User: What surface does this nanobody cover on its target, an HTH cro/C1-type domain-containing protein?

Target: MYHRIRDLREDKDLNQEQLAKLLNISQTTYSRYESGKLDIPTQSLIKLADFYSTSVDYLLNLTDHQKPYPRN

Starting nanobody: QVQLQESGGGLVQAGSSLRLACAATGSISGIGPMGWYRQAPGKQRGMVAIISSRGDVIYADSVKGRFTISRDNAKNTVYLQMNSLKPEDTATYYCHATVNYEDDDSSPKQKYWGQGTQVTVSS

The two are predicted to dock like this:
């Protein structure tokens, strides 16, 4: 389970359906991403990182550094 | 530190429009998503609209099609255009920003709220 994705969503008072609409997917699919029951596609990770202004590494709990890395 | 200054609230009749503005000042490098939340008396605070620094938007279902959020990154200002206002839109509207700055990279979660601006919609 990638708890940072849930934590960022809850910090914004967003529900799963709202994030699902952002990603153009069903709420059920989003719920499975957030719980880890379904792997998150790379494009969805990139979109979430852009929306929250953070890195894919931060979303995946690979770093504690929330500031996004520069992109080319 | 980031300061958020709101403007544009007021008392209007149903069907009217208002435009809220929220300017961010101070240590504004690292501001991520900005948005508007509202709270009516006796209700939980709820999200109205959020806009990312790249322009992606999320709206609450209750305001979709009536409200438009926009962002001027050069001025670090977010706007909420509220059309076709209804009495149920009556609330205190708060500007919100999350900042993941700080020289301390391990402290990601400074949250900033404006003072709130009252919007009252009479029938």
């Amino acid at each position: 389970m990638y708890h940072r994705i849930r934590d960022l969503r809850e910090d914004k008072d967003l529900n799963q359906e709202q994030l699902a609409k952002l990603l153009n997917i069903s709420q059920t699919t989003y719920s499975r991403y957030e719980s880890g029951k379904l792997d998150i596609p790379t494009q969805s990770l990139i979109k979430l990182a852009d929306f929250y202004s953070t890195s894919v590494d931060y979303l995946l709990n690979l770093t504690d550094h929330q500031k996004p890395y520069p992109r080319n | 530190q980031v300061q958020l200054q709101e403007s544009g609230g007021g008392l209007v009749q149903a069907g009217s429009s208002l435009r809220l503005a929220c300017a961010a000042t101070g240590s504004i490098s690292g501001i991520g998503p900005m948005g508007w939340y509202r709270q009516a008396p006796g209700k939980q605070r709820g999200m109205v609209a959020i806009i990312s620094s790249r322009g992606d938007v999320i709206y609450a279902d209750s305001v979709k099609g009536r409200f438009t959020i926009s962002r001027d990154n050069a001025k670090n200002t977010v706007y909420l255009q509220m059309n076709s206002l209804k009495p149920e839109d009556t609330a205190t509207y708060y500007c919100h920003a999350t900042v993941n700055y700080e020289d301390d990279d391990s402290s990601p979660k400074q949250k900033y709220w404006g003072q709130g601006t009252q919007v009252t919609v009479s029938s």

Expert: It covers a hydrophobic patch formed by target L14, L22 and F51, the flanking charges of K12, K47 and D50, and loop residues including H65. All structures and binding outcomes here are computed, not measured. Numbering runs sequentially along each chain, without an antibody scheme.

User: What does I50G+R54H+N100W do to the binder?

Expert: It is predicted to be very harmful, with no reliable bound structure. Originally, binder I50 rests against target K12, L14 and F51, R54 pairs with target D50, and N100 hydrogen-bonds to the target's S53 backbone. Glycine probably hollows out the hydrophobic contact, though any of the mutations could contribute.

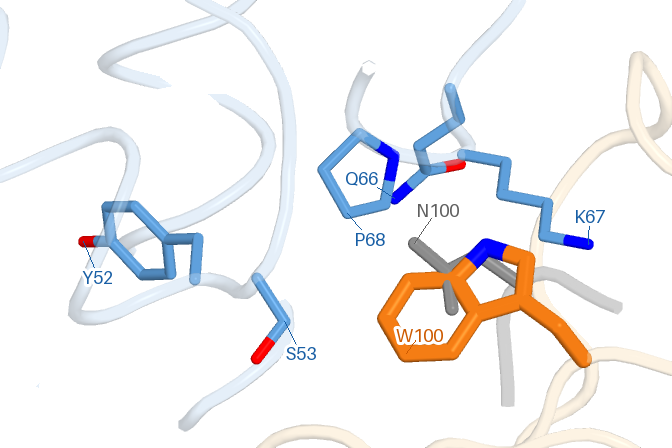
N100W overlaid on the earlier pose, with the old side chain gray, the new one orange, and target S53, Q66 and K67 blue. Each close-up shows one of several predicted models, with close polar atoms joined by dashes; the description keeps to bonds found in a majority of the models.

User: How about S52W+D105Q?

Expert: This variant is predicted to bind far more weakly than the start, and its placement is uncertain. Binder S52 normally sits against target F51, where tryptophan may be too bulky. Replacing binder D105 also puts a hydrogen bond to target H65 at risk.

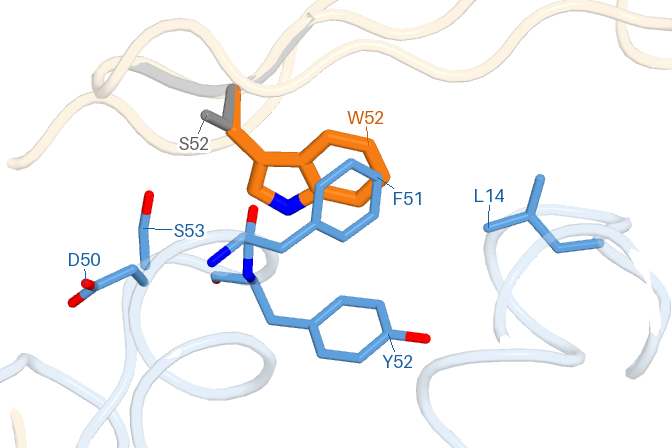
S52W overlaid on the earlier pose, near target D50, F51 and Y52.

User: And S52T+Y59R+D105S?

Expert: It is far inferior to the start by the score, and leaves no dependable pose to inspect. Binder Y59 only grazes target Q18, so suspicion falls more on the disturbed contacts with target F51 and H65, but these effects cannot be separated.

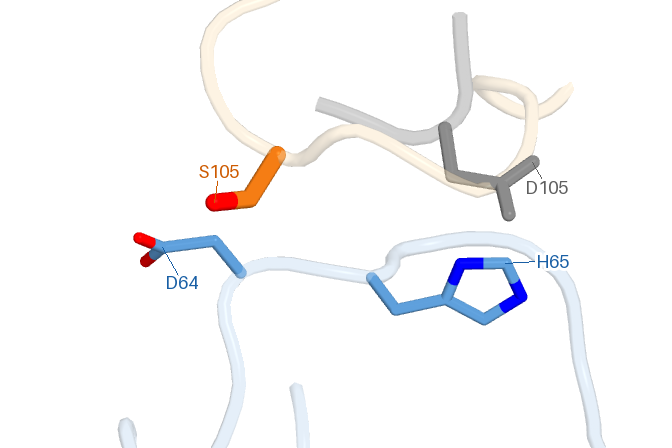
D105S overlaid on the earlier pose, beside target D64 and H65.

User: What happens with S53G+I58P?

Expert: It is a much poorer predicted binder than the start, with no trustworthy complex. In the original CDR2, S53 hydrogen-bonds to the target's own S53, while I58 covers target L14, Q18, L22 and F51. Proline may sacrifice that coverage and distort the backbone, and glycine may loosen the loop.

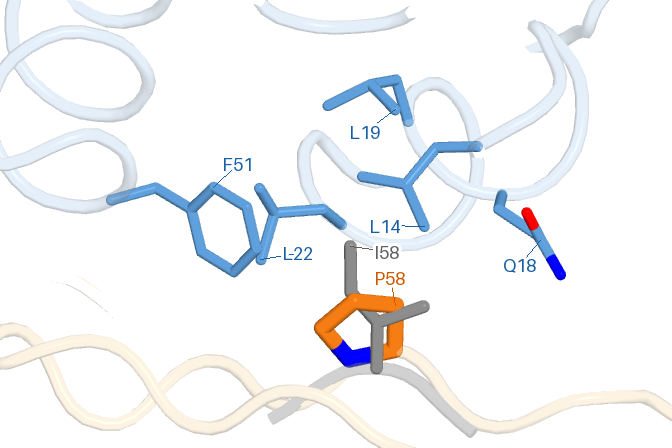
I58P overlaid on the earlier pose, facing target L14, Q18, L22 and F51.

User: What about G30E+D56L+Y59E?

Expert: This is predicted to be helpful and becomes the best design so far. Binder D56 forms a salt bridge with target K47, whereas leucine lies against target K47, D50 and F51, plausibly extending the hydrophobic interface. Binder I58 also reaches target L19.

Binder E30 comes just within reach of target K67, and E59, like the tyrosine, only brushes target Q18. Leucine is thus the likeliest contributor, though it is not tested alone.

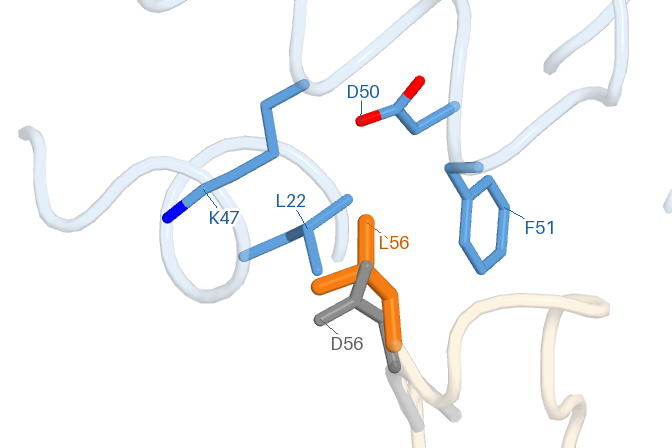
D56L with target K47, D50 and F51.

User: With those carried forward, what does I58V do?

Expert: It is predicted to be harmless but brings no gain, so isoleucine stays. Valine, one carbon smaller, still meets target Q18, L22 and F51 while losing L14 and L19. The position apparently tolerates a little trimming if it remains hydrophobic.

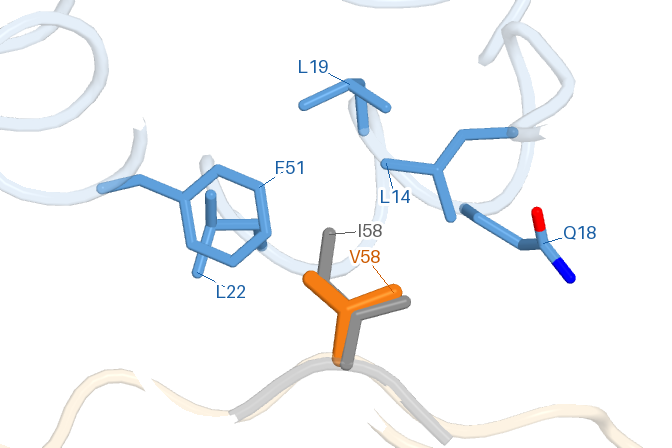
I58V among target L14, Q18, L19, L22 and F51.

User: How does P33D+H96Y fare?

Expert: It is predicted to bind more weakly than the best design so far. Binder P33, in CDR1, nestles against target K12 and Y52, and aspartate trades that fit for a salt bridge to the lysine. Binder Y96 hydrogen-bonds to the same lysine, which histidine hardly reaches.

Meanwhile, binder T98 and N100 lose their hydrogen bonds to the target. The new polar contacts seem not to repay what they displace.

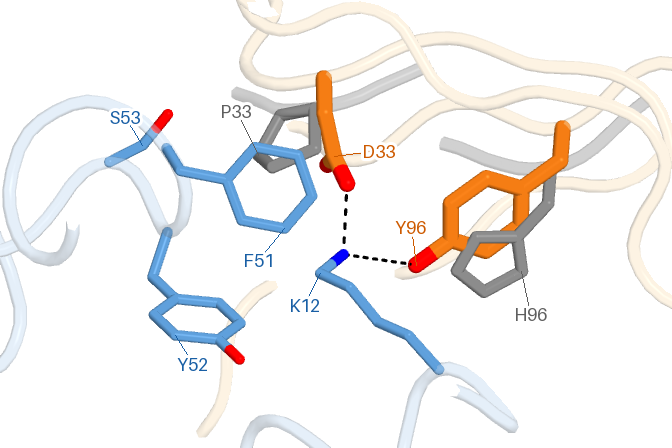
P33D+H96Y around target K12 and Y52.

User: What does N100Y change?

Expert: The variant is predicted to bind more tightly and becomes the best design so far. Tyrosine at this CDR3 position keeps the hydrogen bond to the target's S53 backbone, adds one to its Q66 backbone, and lies along its Q66, K67 and P68. Binder S29 also gains a hydrogen bond to target K67. Tyrosine likely suits this loop by offering a broad ring together with a polar tip.

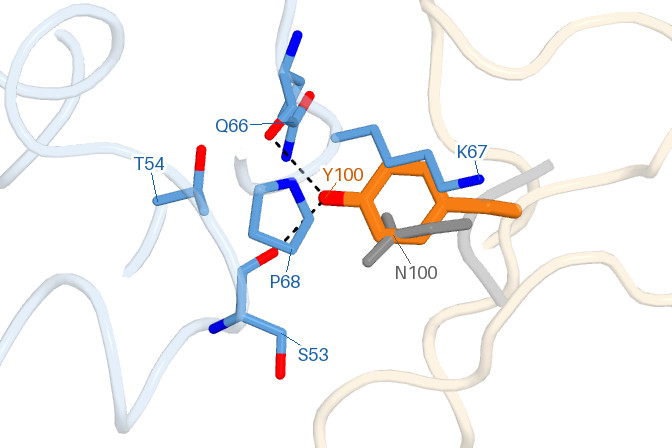
N100Y with target S53, Q66, K67 and P68.

User: And P33Q on that background?

Expert: It is predicted to be very harmful. Glutamine retains proline's contacts with target K12 and Y52, and adds hydrogen bonds to target K12 and the F51 backbone. Yet binder S29, T98 and Y100 each lose a hydrogen bond. Both replacements of P33 come with losses elsewhere, suggesting that compact, rigid proline helps seat the surrounding loops.

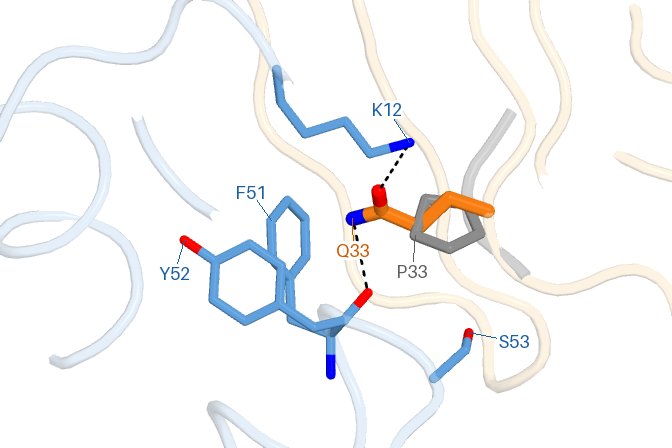
P33Q beside target K12, F51 and Y52.

User: What about R54Y+I58T+Y100W?

Expert: It is far inferior by the score to the best design so far, and cannot be placed reliably. It removes the arginine beside target D50, puts polar threonine at the hydrophobic patch, and discards binder Y100's hydroxyl. Each is a plausible cost.

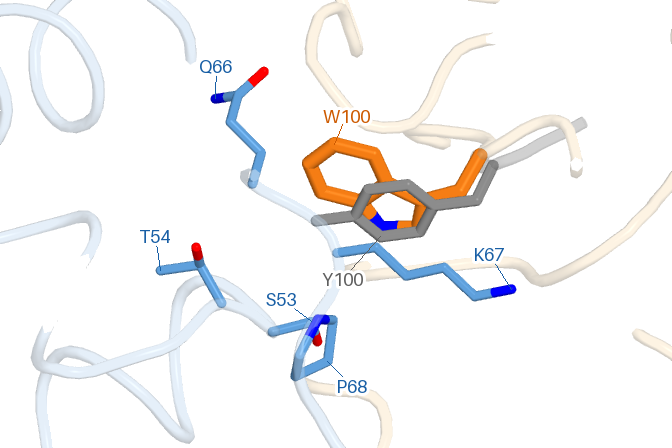
Y100W near target S53, Q66, K67 and P68.

User: How does G32Q+R54E+Y100W compare?

Expert: It is predicted to bind far more weakly than the best design so far. Tryptophan touches only target K67, losing tyrosine's backbone hydrogen bonds and wider coverage. Binder E54 still meets target D50, but acid beside acid may be unfavorable. Binder position 32 merely skims target S53 either way. No single mutation can be blamed.

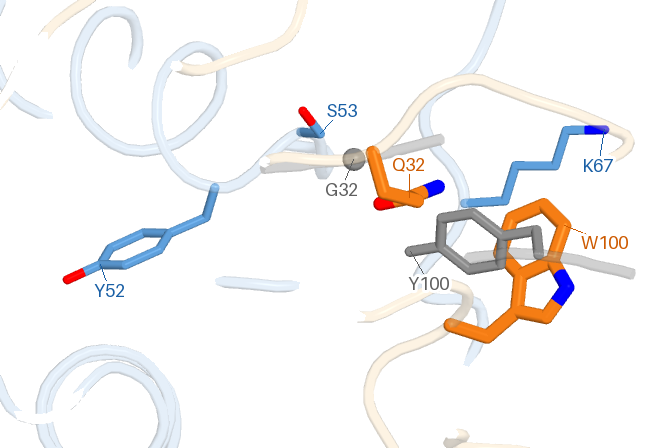
G32Q+Y100W with target Y52, S53 and K67, the old binder overlaid on the new pose.

User: And S52H+V57Y+Y100L?

Expert: This is a much poorer predicted binder, without a credible bound arrangement. Leucine cannot reproduce the side-chain hydrogen bonds of binder Y100, and histidine may crowd target F51 where serine fits. Binder V57 has only glancing contact with target L22, so its role is unclear.

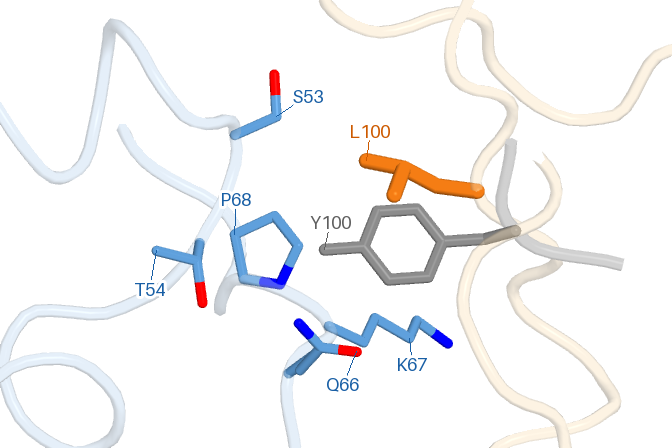
Y100L near target S53, Q66, K67 and P68.

User: What comes of S53P+K109Q?

Expert: It is superior by the score and becomes the best design so far. Binder K109, in CDR3, has no lasting target contact. Glutamine hydrogen-bonds to the backbone of target Y52 and S53, and rests against target Q66, bonding to it through its own backbone.

Binder P53 gives up serine's hydrogen bond and only skirts target D50 and S53. The contacts point toward glutamine, although proline might help by stiffening CDR2.

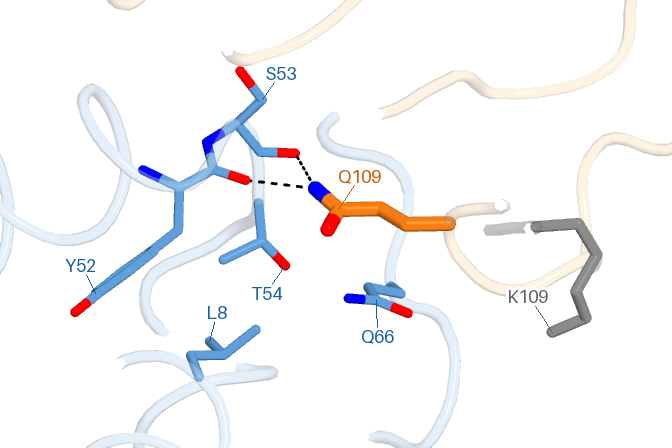
K109Q with target Y52, S53 and Q66.

User: Keeping both, what about V57T+E59Y?

Expert: The pair is predicted to be harmless, scoring about the same, and is not retained. Before and after, binder positions 57 and 59 sit at the fringes of target L22 and Q18 respectively, which may explain the tolerance.

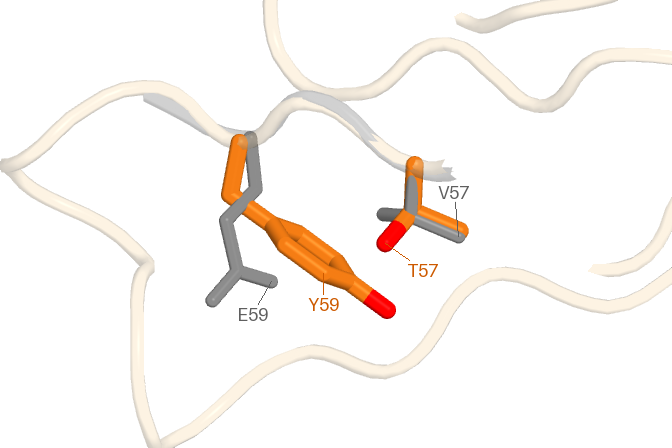
V57T+E59Y, with no target residue close enough to draw.

User: What does K111R do?

Expert: Predicted binding is essentially unchanged, so lysine stays. Either side chain forms a salt bridge from CDR3 to target D11, and arginine's closer fit against it brings no evident benefit.

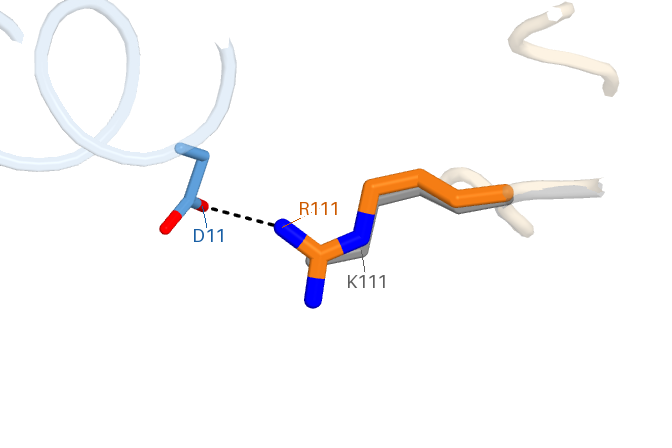
K111R beside target D11.

User: How about P108Y?

Expert: It is predicted to be harmful. Both residues scarcely reach target Q66, but binder S29, Y100 and D105 lose hydrogen bonds to target K67, Q66 and H65 respectively. A new salt bridge from binder E30 to target K67 apparently does not compensate. Proline may matter by shaping CDR3.

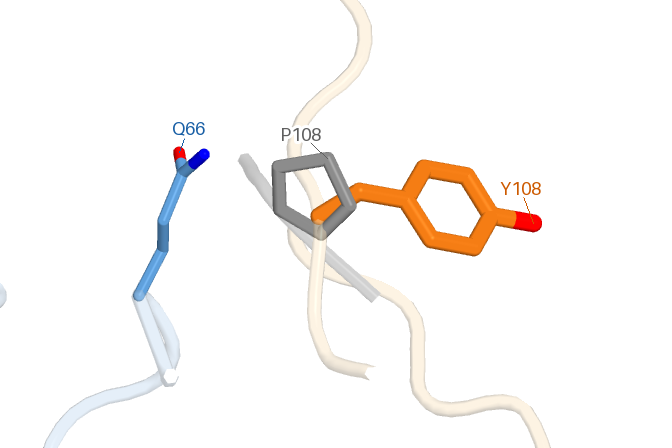
P108Y beside target Q66.

User: And S106I?

Expert: It is about level with the best design so far by the score, and is not adopted. Serine lightly touches target H65, while isoleucine leans on target D64, and binder D103 gains a salt bridge to target K67. The contacts do not explain why no gain follows.

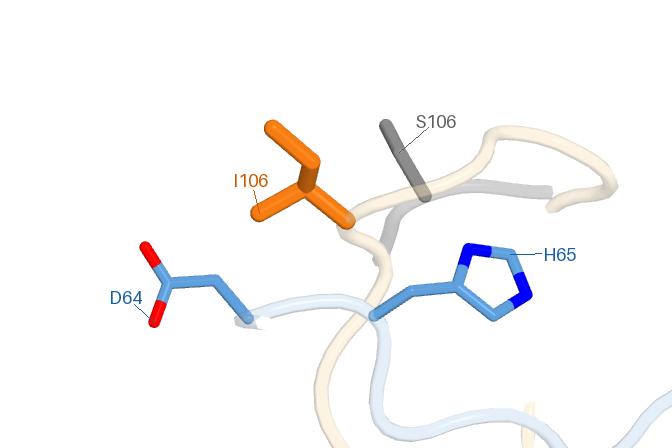
S106I with target D64 and H65.

User: What does T98D+V99I do?

Expert: It gives a better predicted binder, and both mutations are kept. Binder T98 by now hardly touches target K12, whereas aspartate forms a salt bridge with it. Binder R54 regains its salt bridge to target D50, while binder K111 loses its own to target D11.

Binder position 99 makes no consistent contact either way. Charge pairing is the likelier explanation, though an indirect effect of isoleucine remains possible.

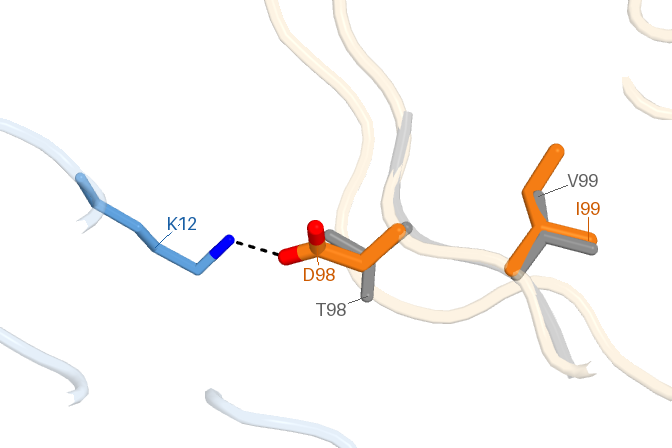
T98D+V99I with target K12.

User: Which design is best overall?

Expert: The one carrying G30E+S53P+D56L+Y59E+T98D+V99I+N100Y+K109Q is a far better predicted binder than the start, with a confidently modelled interface.

Its sequence: QVQLQESGGGLVQAGSSLRLACAATGSISEIGPMGWYRQAPGKQRGMVAIISPRGLVIEADSVKGRFTISRDNAKNTVYLQMNSLKPEDTATYYCHADIYYEDDDSSPQQKYWGQGTQVTVSS

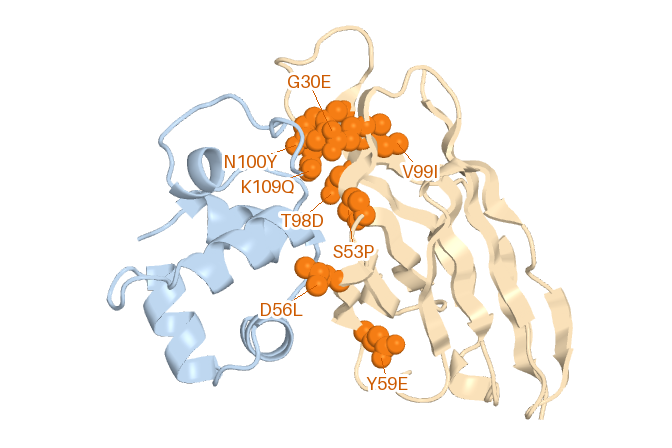
The whole final complex, with the target pale blue, the binder pale orange, and side chains that differ from the start as orange spheres.

User: What does this target want from a binder?

Expert: The predictions favor hydrophobic coverage of target L14, L22 and F51, supplied by binder M47, I50, L56 and I58, with valine tolerated at 58. Around target K12, they favor binder P33 and Y37 alongside an acidic side chain at 98. The target backbone at S53 and Q66 is best served by hydrogen-bonding partners, here binder Y100 and Q109. Peripheral binder positions 57, 59 and 106 allow some variation.

The predictions argue against replacing binder P33 or P108, even when new contacts appear. More tentatively, since these mutations come only in combinations, they disfavor glycine at binder position 50, anything larger than serine at 52, losing arginine at 54, proline or threonine at 58, and tryptophan or leucine at 100.